Designing a minibinder against a bacterial DUF507 family protein

How can a small protein grip a helical surface where oily and charged side chains sit side by side? This site on a bacterial DUF507 family protein mixes leucine, isoleucine and methionine with glutamate, arginine and lysine, so a binder must cover the former without burying the latter unpartnered. All structures and binding outcomes here are computed, with no experiment behind them.

Target sequence: MSTKTKVVETILNRFVEQGLFDSPESALRELAQDYIVKQINRYQKIISDLERKYGLSYDQFTQYLAKRAASLQDPDLPPERLRILGQEVMREEEDALEWKIARDMLANWLGMKAEAEK

Starting binder, 67 residues: SIEEKIQAYLIKMILKGYRIMGIETEEKEKELEKLNAEELKELFKKEFGDNFSFLPKTDEQFEIYFQ

Co-folded model of the target and the binder:
């Protein structure tokens, strides 16, 4: 048993002695559940902020972005407009990455919450 | 070179993805810098899926991003 493990056990035992939790096991469960909820809230906020920014669902946004990215191939597009569109699409691809990861992470944490409540 | 610019862009995107996931990136960045652009494209697809077919397919398309 490592020194770090003994430190954690000491802290949890002090919490129980102070009446904050019924047992070390109950303390670990409650603290883990609090962390799971915190992660769910983090990723829900990312998704909500992106929905507000674009006024679109994720599936609508990916279709929107694919169409805009395809426009970069237009040979008749004036150079200044091409430059502006390219910079916009680059920013939107960064948002698309954040949006997809947030959706995947939210689904994962919601699954963990469901398992923790069994 | 365009390959170096593509490499830098993909490293940036992969590190952004790791930070969003809550993964520490300091050692990851060192590992990514050893990879060429093709290896980074494959890693990006592995980590985040191939739904990001928005990425430019040609050097000319990538150059638009770097203007």
């Amino acid at each position: 048993m490592s020194t770090k493990t003994k430190v954690v056990e000491t802290i949890l035992n002090r919490f129980v002695e102070q009446g904050l939790f019924d047992s070390p096991e109950s303390a670990l469960r409650e603290l883990a559940q609090d962390y799971i909820v915190k992660q769910i809230n983090r990723y829900q906020k990312i998704i909500s902020d992106l929905e507000r920014k674009y006024g679109l669902s994720y599936d609508q946004f990916t279709q929107y972005l694919a169409k805009r990215a395809a426009s970069l191939q237009d040979p008749d597009l004036p150079p200044e407009r091409l430059r502006i569109l390219g910079q916009e699409v680059m920013r939107e691809e960064e948002d698309a990455l954040e949006w997809k990861i947030a959706r995947d992470m939210l689904a994962n944490w919601l699954g963990m919450k469901a398992e923790a409540e069994k | 070179s365009i390959e170096e610019k593509i490499q830098a862009y993909l490293i940036k995107m992969i590190l952004k993805g790791y930070r969003i996931m809550g993964i520490e990136t300091e050692e990851k960045e060192k590992e990514l810098e050893k990879l060429n652009a093709e290896e980074l494209k494959e890693l990006f697809k592995k980590e985040f899926g191939d739904n990001f077919s928005f990425l430019p397919k040609t050097d000319e398309q990538f150059e638009i991003y770097f203007q």

Each mutant is compared with the template, the best design so far. Replacements are always in the binder.

Problem: Ile20, in the binder's first helix, packs on target Glu98 and Ile101 and makes backbone hydrogen bonds to target Arg42 and Tyr43. Does I20R improve complementarity at the interface?

Solution: No, predicted binding worsens sharply. Arg20 forms a salt bridge with Glu98 but loses the bond to Arg42. A long, charged side chain probably fits poorly here, even with an acid nearby.

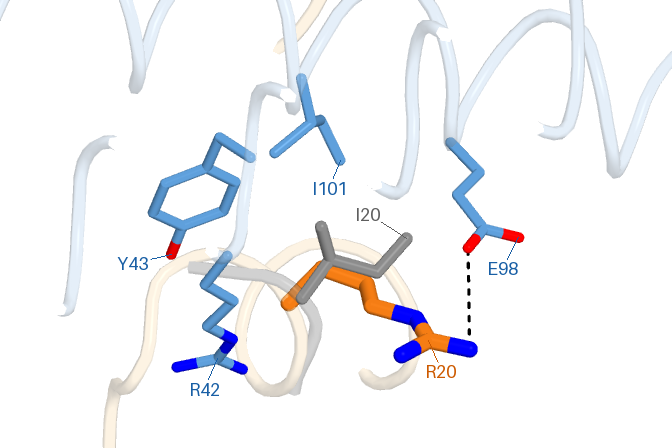
I20R beside target Arg42, Tyr43, Glu98 and Ile101, with the old side chain gray, the new one orange and target residues blue. The close-ups each come from a single predicted structure, whose polar contacts are dashed; a bond that most other predictions lack is treated as absent in the text.

Problem: Binder Tyr65 packs on target Gly86, Val89, Met90 and Glu93, also hydrogen bonding to the last, and binder Phe66 rests on Met90. With Ile20 changed too, how does I20V/Y65I/F66L look for binding?

Solution: Promising: predicted binding improves, and this becomes the template. Val20 and Leu66 keep their predecessors' partners, while Ile65 lies on target Gly86 and Gln87, with a backbone hydrogen bond to Gln87. Smaller side chains may seat more easily, but no single replacement can take the credit.

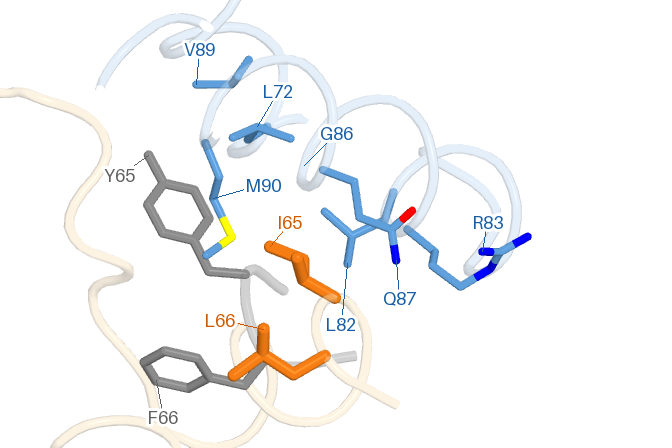
Y65I and F66L near target Gly86, Gln87, Val89 and Met90.

Problem: Phe48, in the binder's third helix, covers target Leu97 and Ile101. Would F48H be a stronger or a weaker candidate?

Solution: Neither; it is modelled as equivalent, and the template stays. His48 touches the same pair, suggesting that a smaller, more polar ring suffices.

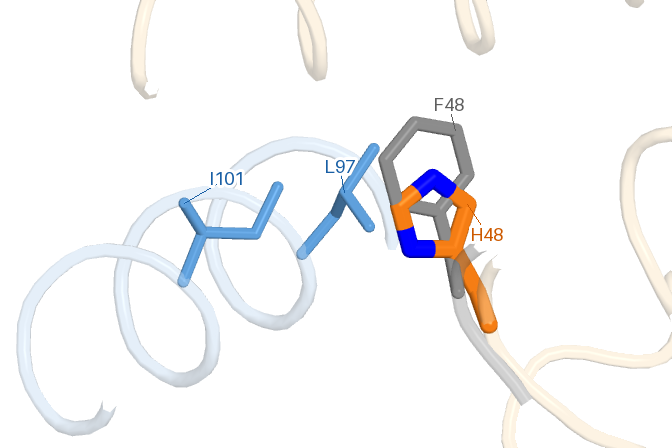
F48H beside target Leu97 and Ile101.

Problem: Binder Phe44 touches target Leu97, loop residue Phe54 touches target Leu72, Val89, Met90 and Glu93, and binder Ile64 touches target Leu82 and Arg83. Does F44Y/F54Y/I64L improve the fit?

Solution: No, predicted binding is essentially unchanged, so the template stands. Tyr44 only grazes the target, Tyr54 shifts to target Ala69, and Leu64 adds target Pro79, while binder Phe62 reaches Met90. Gains and losses may cancel.

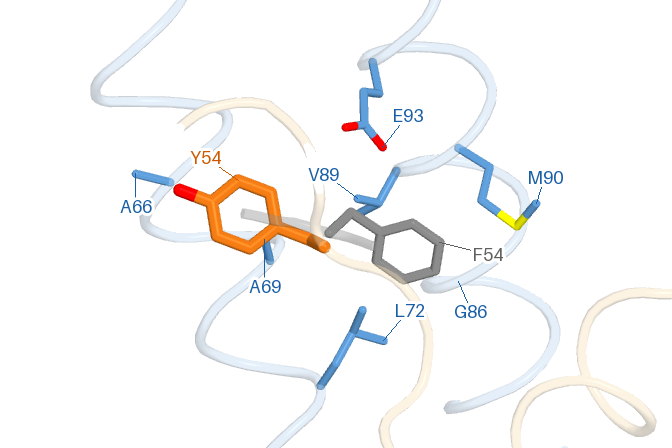
F54Y among target Ala69, Leu72, Val89, Met90 and Glu93.

Problem: Binder Val20 lies on target Glu98 and Ile101, Met21 bonds through the backbone to target Tyr43, and Ile64 meets target Leu82 and Arg83. How does V20T/M21Q/I64L look?

Solution: Unremarkable, with computed binding about level and the template retained. Thr20 keeps valine's packing, probably because it has the same shape, but loses the bond to target Arg42. Gln21 makes only glancing contact, and Leu64 again adds Pro79.

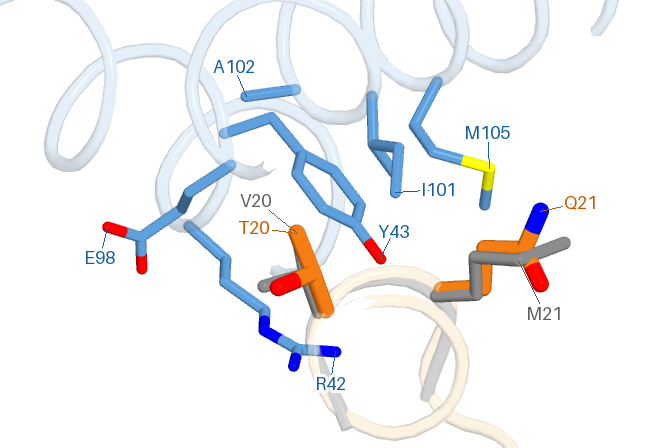
V20T and M21Q near target Arg42, Tyr43, Ile101 and Met105.

Problem: Met13, in the binder's first helix, lies against target Glu94 and Leu97. Would M13R be stronger or weaker?

Solution: Far weaker, by prediction, with no reliable bound arrangement emerging. Burying a charge against Leu97 probably costs more than the nearby glutamate could repay.

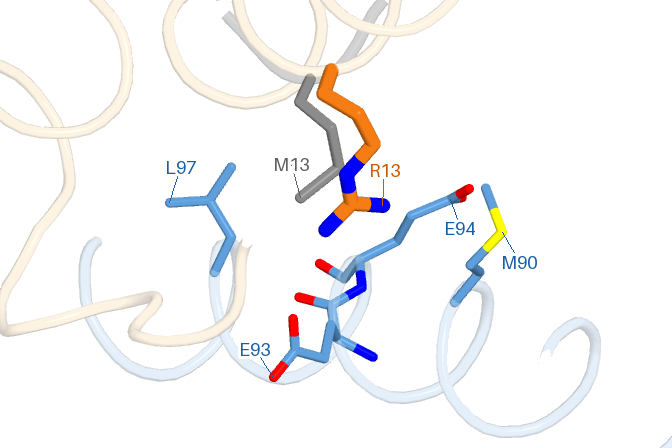
M13R laid onto the template's pose, near target Met90, Glu93, Glu94 and Leu97.

Problem: Binder Tyr9 rests on target Met90, Gly22 skims target Arg42 and Tyr43, and Phe54 covers target Leu72, Val89, Met90 and Glu93. Does Y9K/G22W/F54R improve complementarity?

Solution: No, predicted binding collapses, leaving no trustworthy placement. Exchanging two rings near Met90 for charges could be responsible, as could a bulky tryptophan in place of a flexible loop glycine.

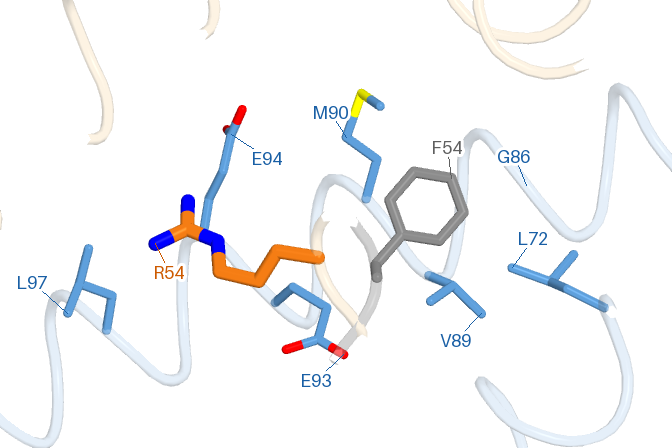
F54R near target Leu72, Val89, Met90 and Glu93.

Problem: Binder Arg19 makes a backbone hydrogen bond to target Arg42. How does the charge reversal R19D look?

Solution: Unremarkable: predicted binding holds steady, and the template is kept. Asp19 makes the same bond, so the side chain probably matters little.

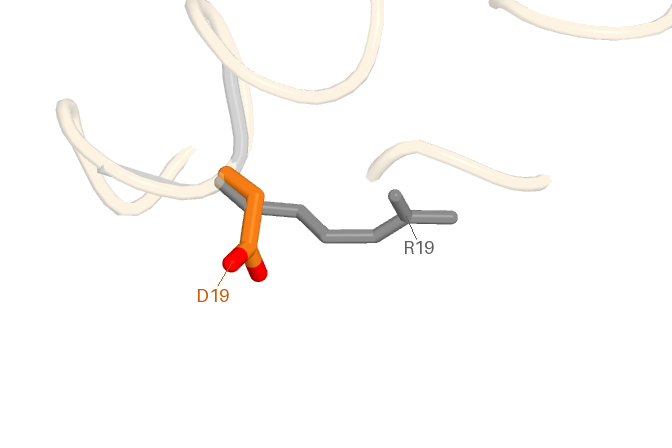
R19D, with no target residue close enough to be drawn.

Problem: Gly17, in the binder's first helix, only brushes target Leu97 and Ile101. Would G17Y be stronger or weaker?

Solution: Weaker, the model suggests. Tyr17 packs on target Leu97, Glu98 and Ile101 and hydrogen bonds to the backbone of Glu94. However, binder Met13 and Phe44 lose Leu97, and Lys16 loses Glu94. The ring seems to wedge its neighbours away.

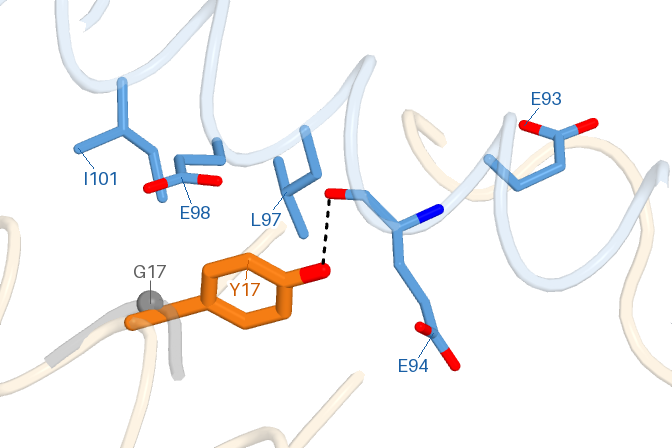
G17Y beside target Glu94, Leu97, Glu98 and Ile101.

Problem: Binder Met13 touches target Glu94 and Leu97, Lys16 touches Glu94, and Phe48 covers Leu97 and Ile101. Does M13Y/K16R/F48W improve the fit?

Solution: No, predicted binding worsens. Tyr13 adds a hydrogen bond to the backbone of target Glu93, Arg16 pairs with target Glu98, and Trp48 keeps both hydrophobic partners. These contacts do not explain the decline, though larger rings might crowd Leu97.

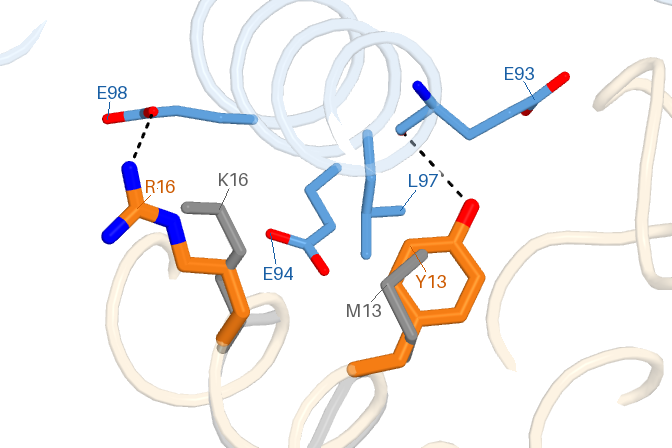
M13Y and K16R near target Glu93, Glu94, Leu97 and Glu98.

Problem: Ile65, in the binder's fourth helix, sits on target Gly86 and Gln87, with a backbone bond to the latter. How does I65F look?

Solution: Promising: computed binding improves, making this the template. Phe65 spans target Leu72, Leu82 and Gly86. A flat, nonpolar ring probably suits the space over glycine while reaching both leucines. Elsewhere, binder Ser53 gains target Leu65, Pro56 gains target Met90 and Phe48 regains a backbone bond to target Lys100, although Phe52 leaves target Ala96, Leu97 and Lys100.

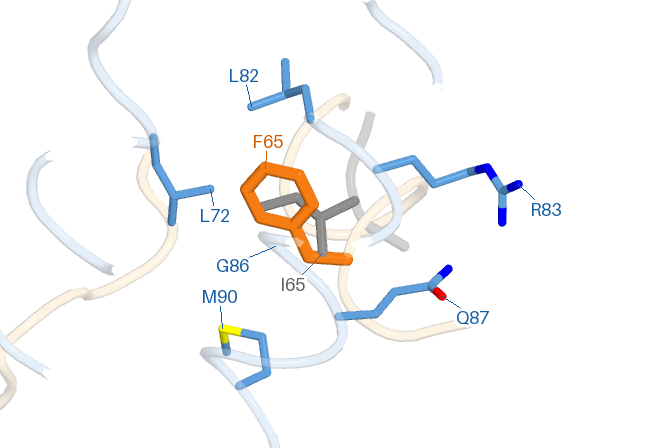
I65F among target Leu72, Leu82, Gly86 and Gln87.

Problem: Binder Gly17 and Phe48 face target Leu97 and Ile101, while Ser53 touches target Leu65 and bonds through the backbone to target Glu93. Would G17E/F48Y/S53I be stronger or weaker?

Solution: Weaker, it seems from the prediction. Glu17 meets Ile101 and Ile53 adds target Thr62 and Ala66, but Tyr48 has no stable contact and binder Phe44 loses Leu97. Uncovering this hydrophobic patch may outweigh the loop's gains.

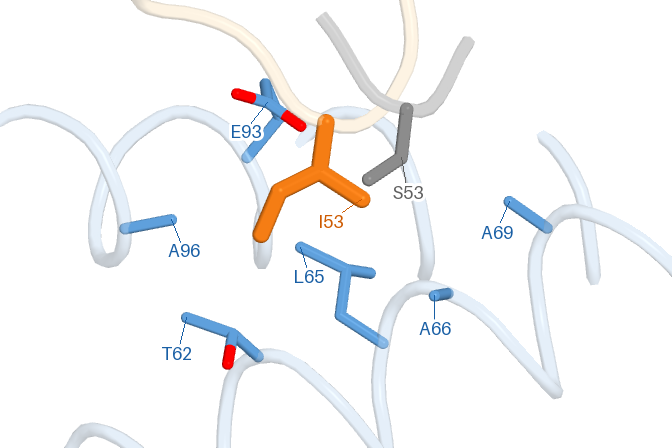
S53I near target Thr62, Leu65, Ala66 and Glu93.

Problem: Binder Gly22 skims target Arg42 and Tyr43, Phe54 packs on target Leu72 and Met90, and Phe65 spans target Leu72, Leu82 and Gly86. Does G22W/F54L/F65V improve complementarity?

Solution: No, predicted binding falls drastically, and no dependable complex forms in the model. Both rings on Leu72 are gone, a plausible cause, but Trp22 may also be to blame.

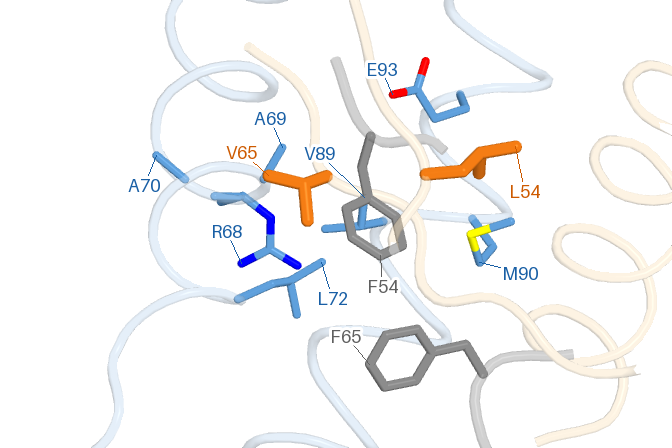
F54L and F65V laid onto the template's pose, near target Leu72, Val89, Met90 and Glu93.

Problem: Binder Tyr9 rests on target Met90, Ser53 on target Leu65, and Phe65 on target Leu72, Leu82 and Gly86. How does Y9W/S53Y/F65K look?

Solution: Very poor; modelled binding deteriorates greatly. Trp9 keeps Met90 and Tyr53 adds target Ala66, but Lys65 abandons the leucines for a salt bridge with target Glu93, and binder Ile64 loses target Arg83 and Gln87. The ion pair is probably a poor substitute for the ring's packing.

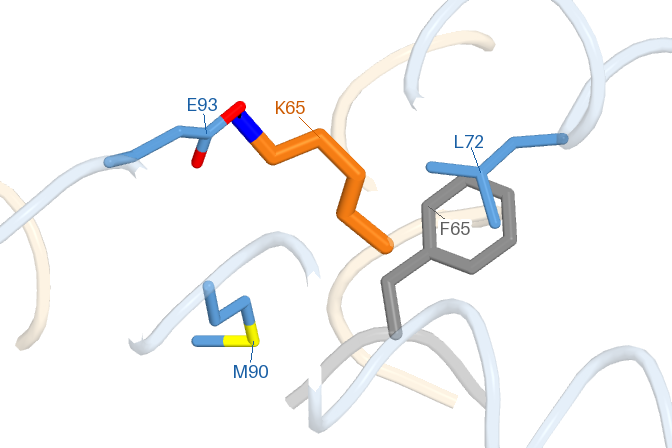
F65K near target Leu72, Met90 and Glu93, with the old binder laid onto the new pose.

Problem: Binder Phe48 covers target Leu97 and Ile101, Phe52 touches target Glu93, and Gln67 just reaches target Gln87. Would F48P/F52D/Q67F be stronger or weaker?

Solution: Much weaker, according to the model. Pro48 keeps only Ile101, Asp52 makes no lasting contact, and Phe67 merely grazes target Arg83. Binder Ser53 and Phe54 also lose contacts. Proline may distort the third helix, and aspartate may be repelled by Glu93.

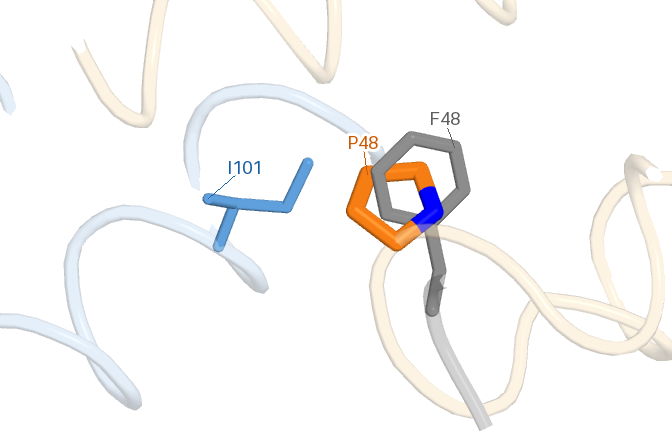
F48P beside target Ile101, with the old binder laid onto the new pose.

Problem: Binder Arg19 bonds through the backbone to target Arg42, Gly49 brushes target Lys100, and Phe54 packs on target Leu72 and Met90. Does R19K/G49Q/F54Y improve the fit?

Solution: No, predicted binding declines. Lys19 keeps its bond, Gln49 finds no steady partner, and Tyr54 moves to target Leu65, Ala66, Ala69 and Glu93. Binder Phe48 loses its bond to Lys100. F54Y appeared earlier in a neutral mutant, so losing the loop glycine may contribute, though the template differed then.

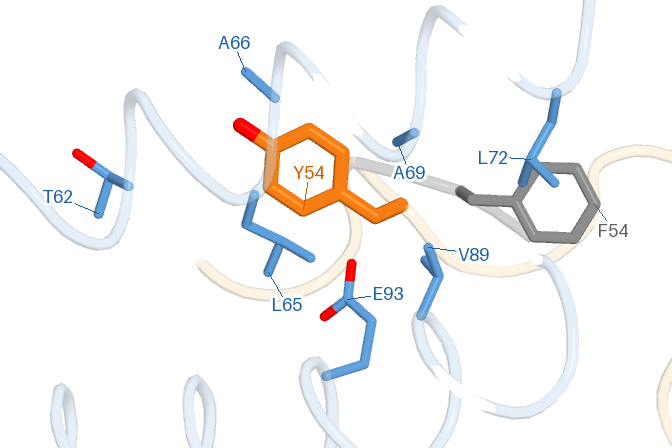
F54Y among target Leu65, Ala66, Ala69, Leu72 and Glu93.

Problem: Binder Lys16 touches target Glu94, Val20 packs on target Glu98 and Ile101, and Met21 on target Met105, the latter two also bonding through the backbone to target Tyr43. How does K16G/V20R/M21P look?

Solution: Poor indeed, with a steep predicted drop. Gly16 hardly reaches the target, Arg20 and Pro21 lose stable contact, and binder Phe44 and Phe48 leave target Leu97. Arg20 was already unfavorable alone, and glycine and proline probably destabilize the helix.

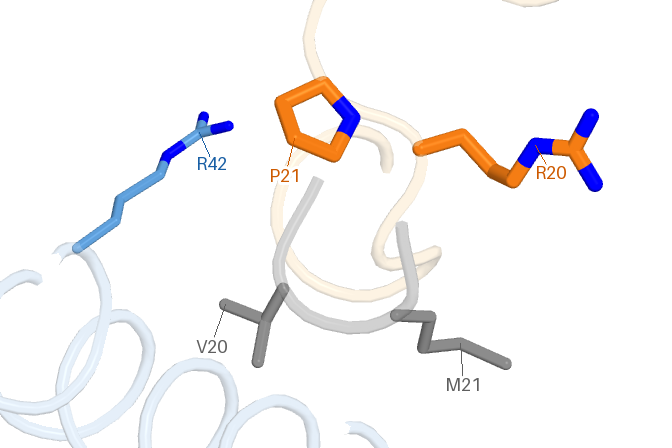
V20R and M21P near target Arg42, with the old binder laid onto the new pose.

Problem: Met21, at the end of the binder's first helix, packs on target Met105 and bonds through the backbone to target Tyr43. Would M21I be stronger or weaker?

Solution: Far weaker, in the prediction. Ile21 keeps both contacts, so they offer no explanation. Further away, binder Phe48 loses its bond to target Lys100, Ser53 loses target Leu65, and Phe52 shifts. Branching near the backbone may alter how the helix sits, which would fit the tolerance of unbranched glutamine earlier.

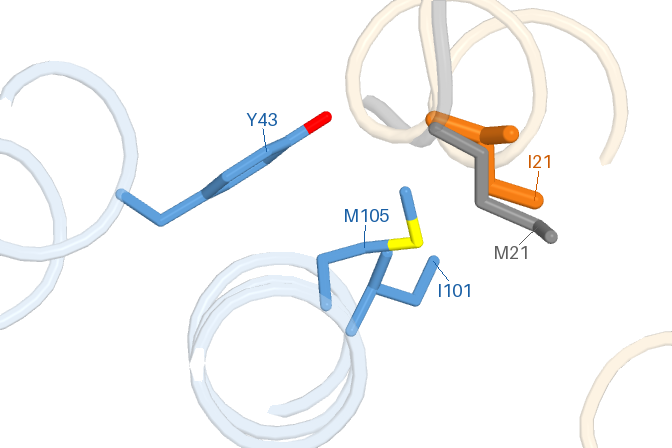
M21I beside target Tyr43, Ile101 and Met105.

The best design overall carries I20V/Y65F/F66L relative to the start. It is predicted to bind far better, with a confidently modelled interface.

Final binder: SIEEKIQAYLIKMILKGYRVMGIETEEKEKELEKLNAEELKELFKKEFGDNFSFLPKTDEQFEIFLQ

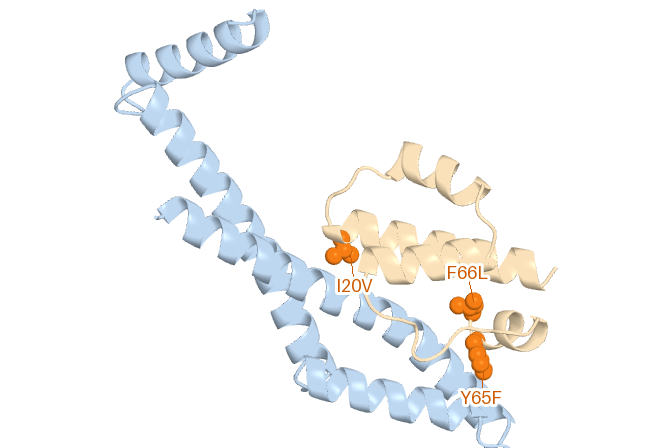
The final complex, with the target pale blue, the binder pale orange and side chains that differ from the start as orange spheres.

What does this target want from a binder? The predictions favor nonpolar cover over two regions. Around target Leu72, Leu82, Gly86 and Met90, they favor phenylalanine at binder position 65, supported by Phe54, Tyr9 and Leu66, though those three are never tested singly. Around target Leu97, Ile101 and Met105, they favor methionine at binder positions 13 and 21, a compact residue such as valine at 20, and a modest ring at 48, alongside Phe44. Glycine at 17 appears to leave room for this packing.

Backbone hydrogen bonds to target Arg42, Tyr43, Gln87, Glu93 and Lys100 complete the modelled interface, with a salt bridge from binder Lys12 to target Glu94. Binder position 19 tolerates either charge. The predictions argue against arginine at 13 or 20, bulk at 17 and isoleucine at 21 and, less certainly, against helix prolines or replacing the loop glycines. They give no reason to trade hydrophobic packing for a new salt bridge.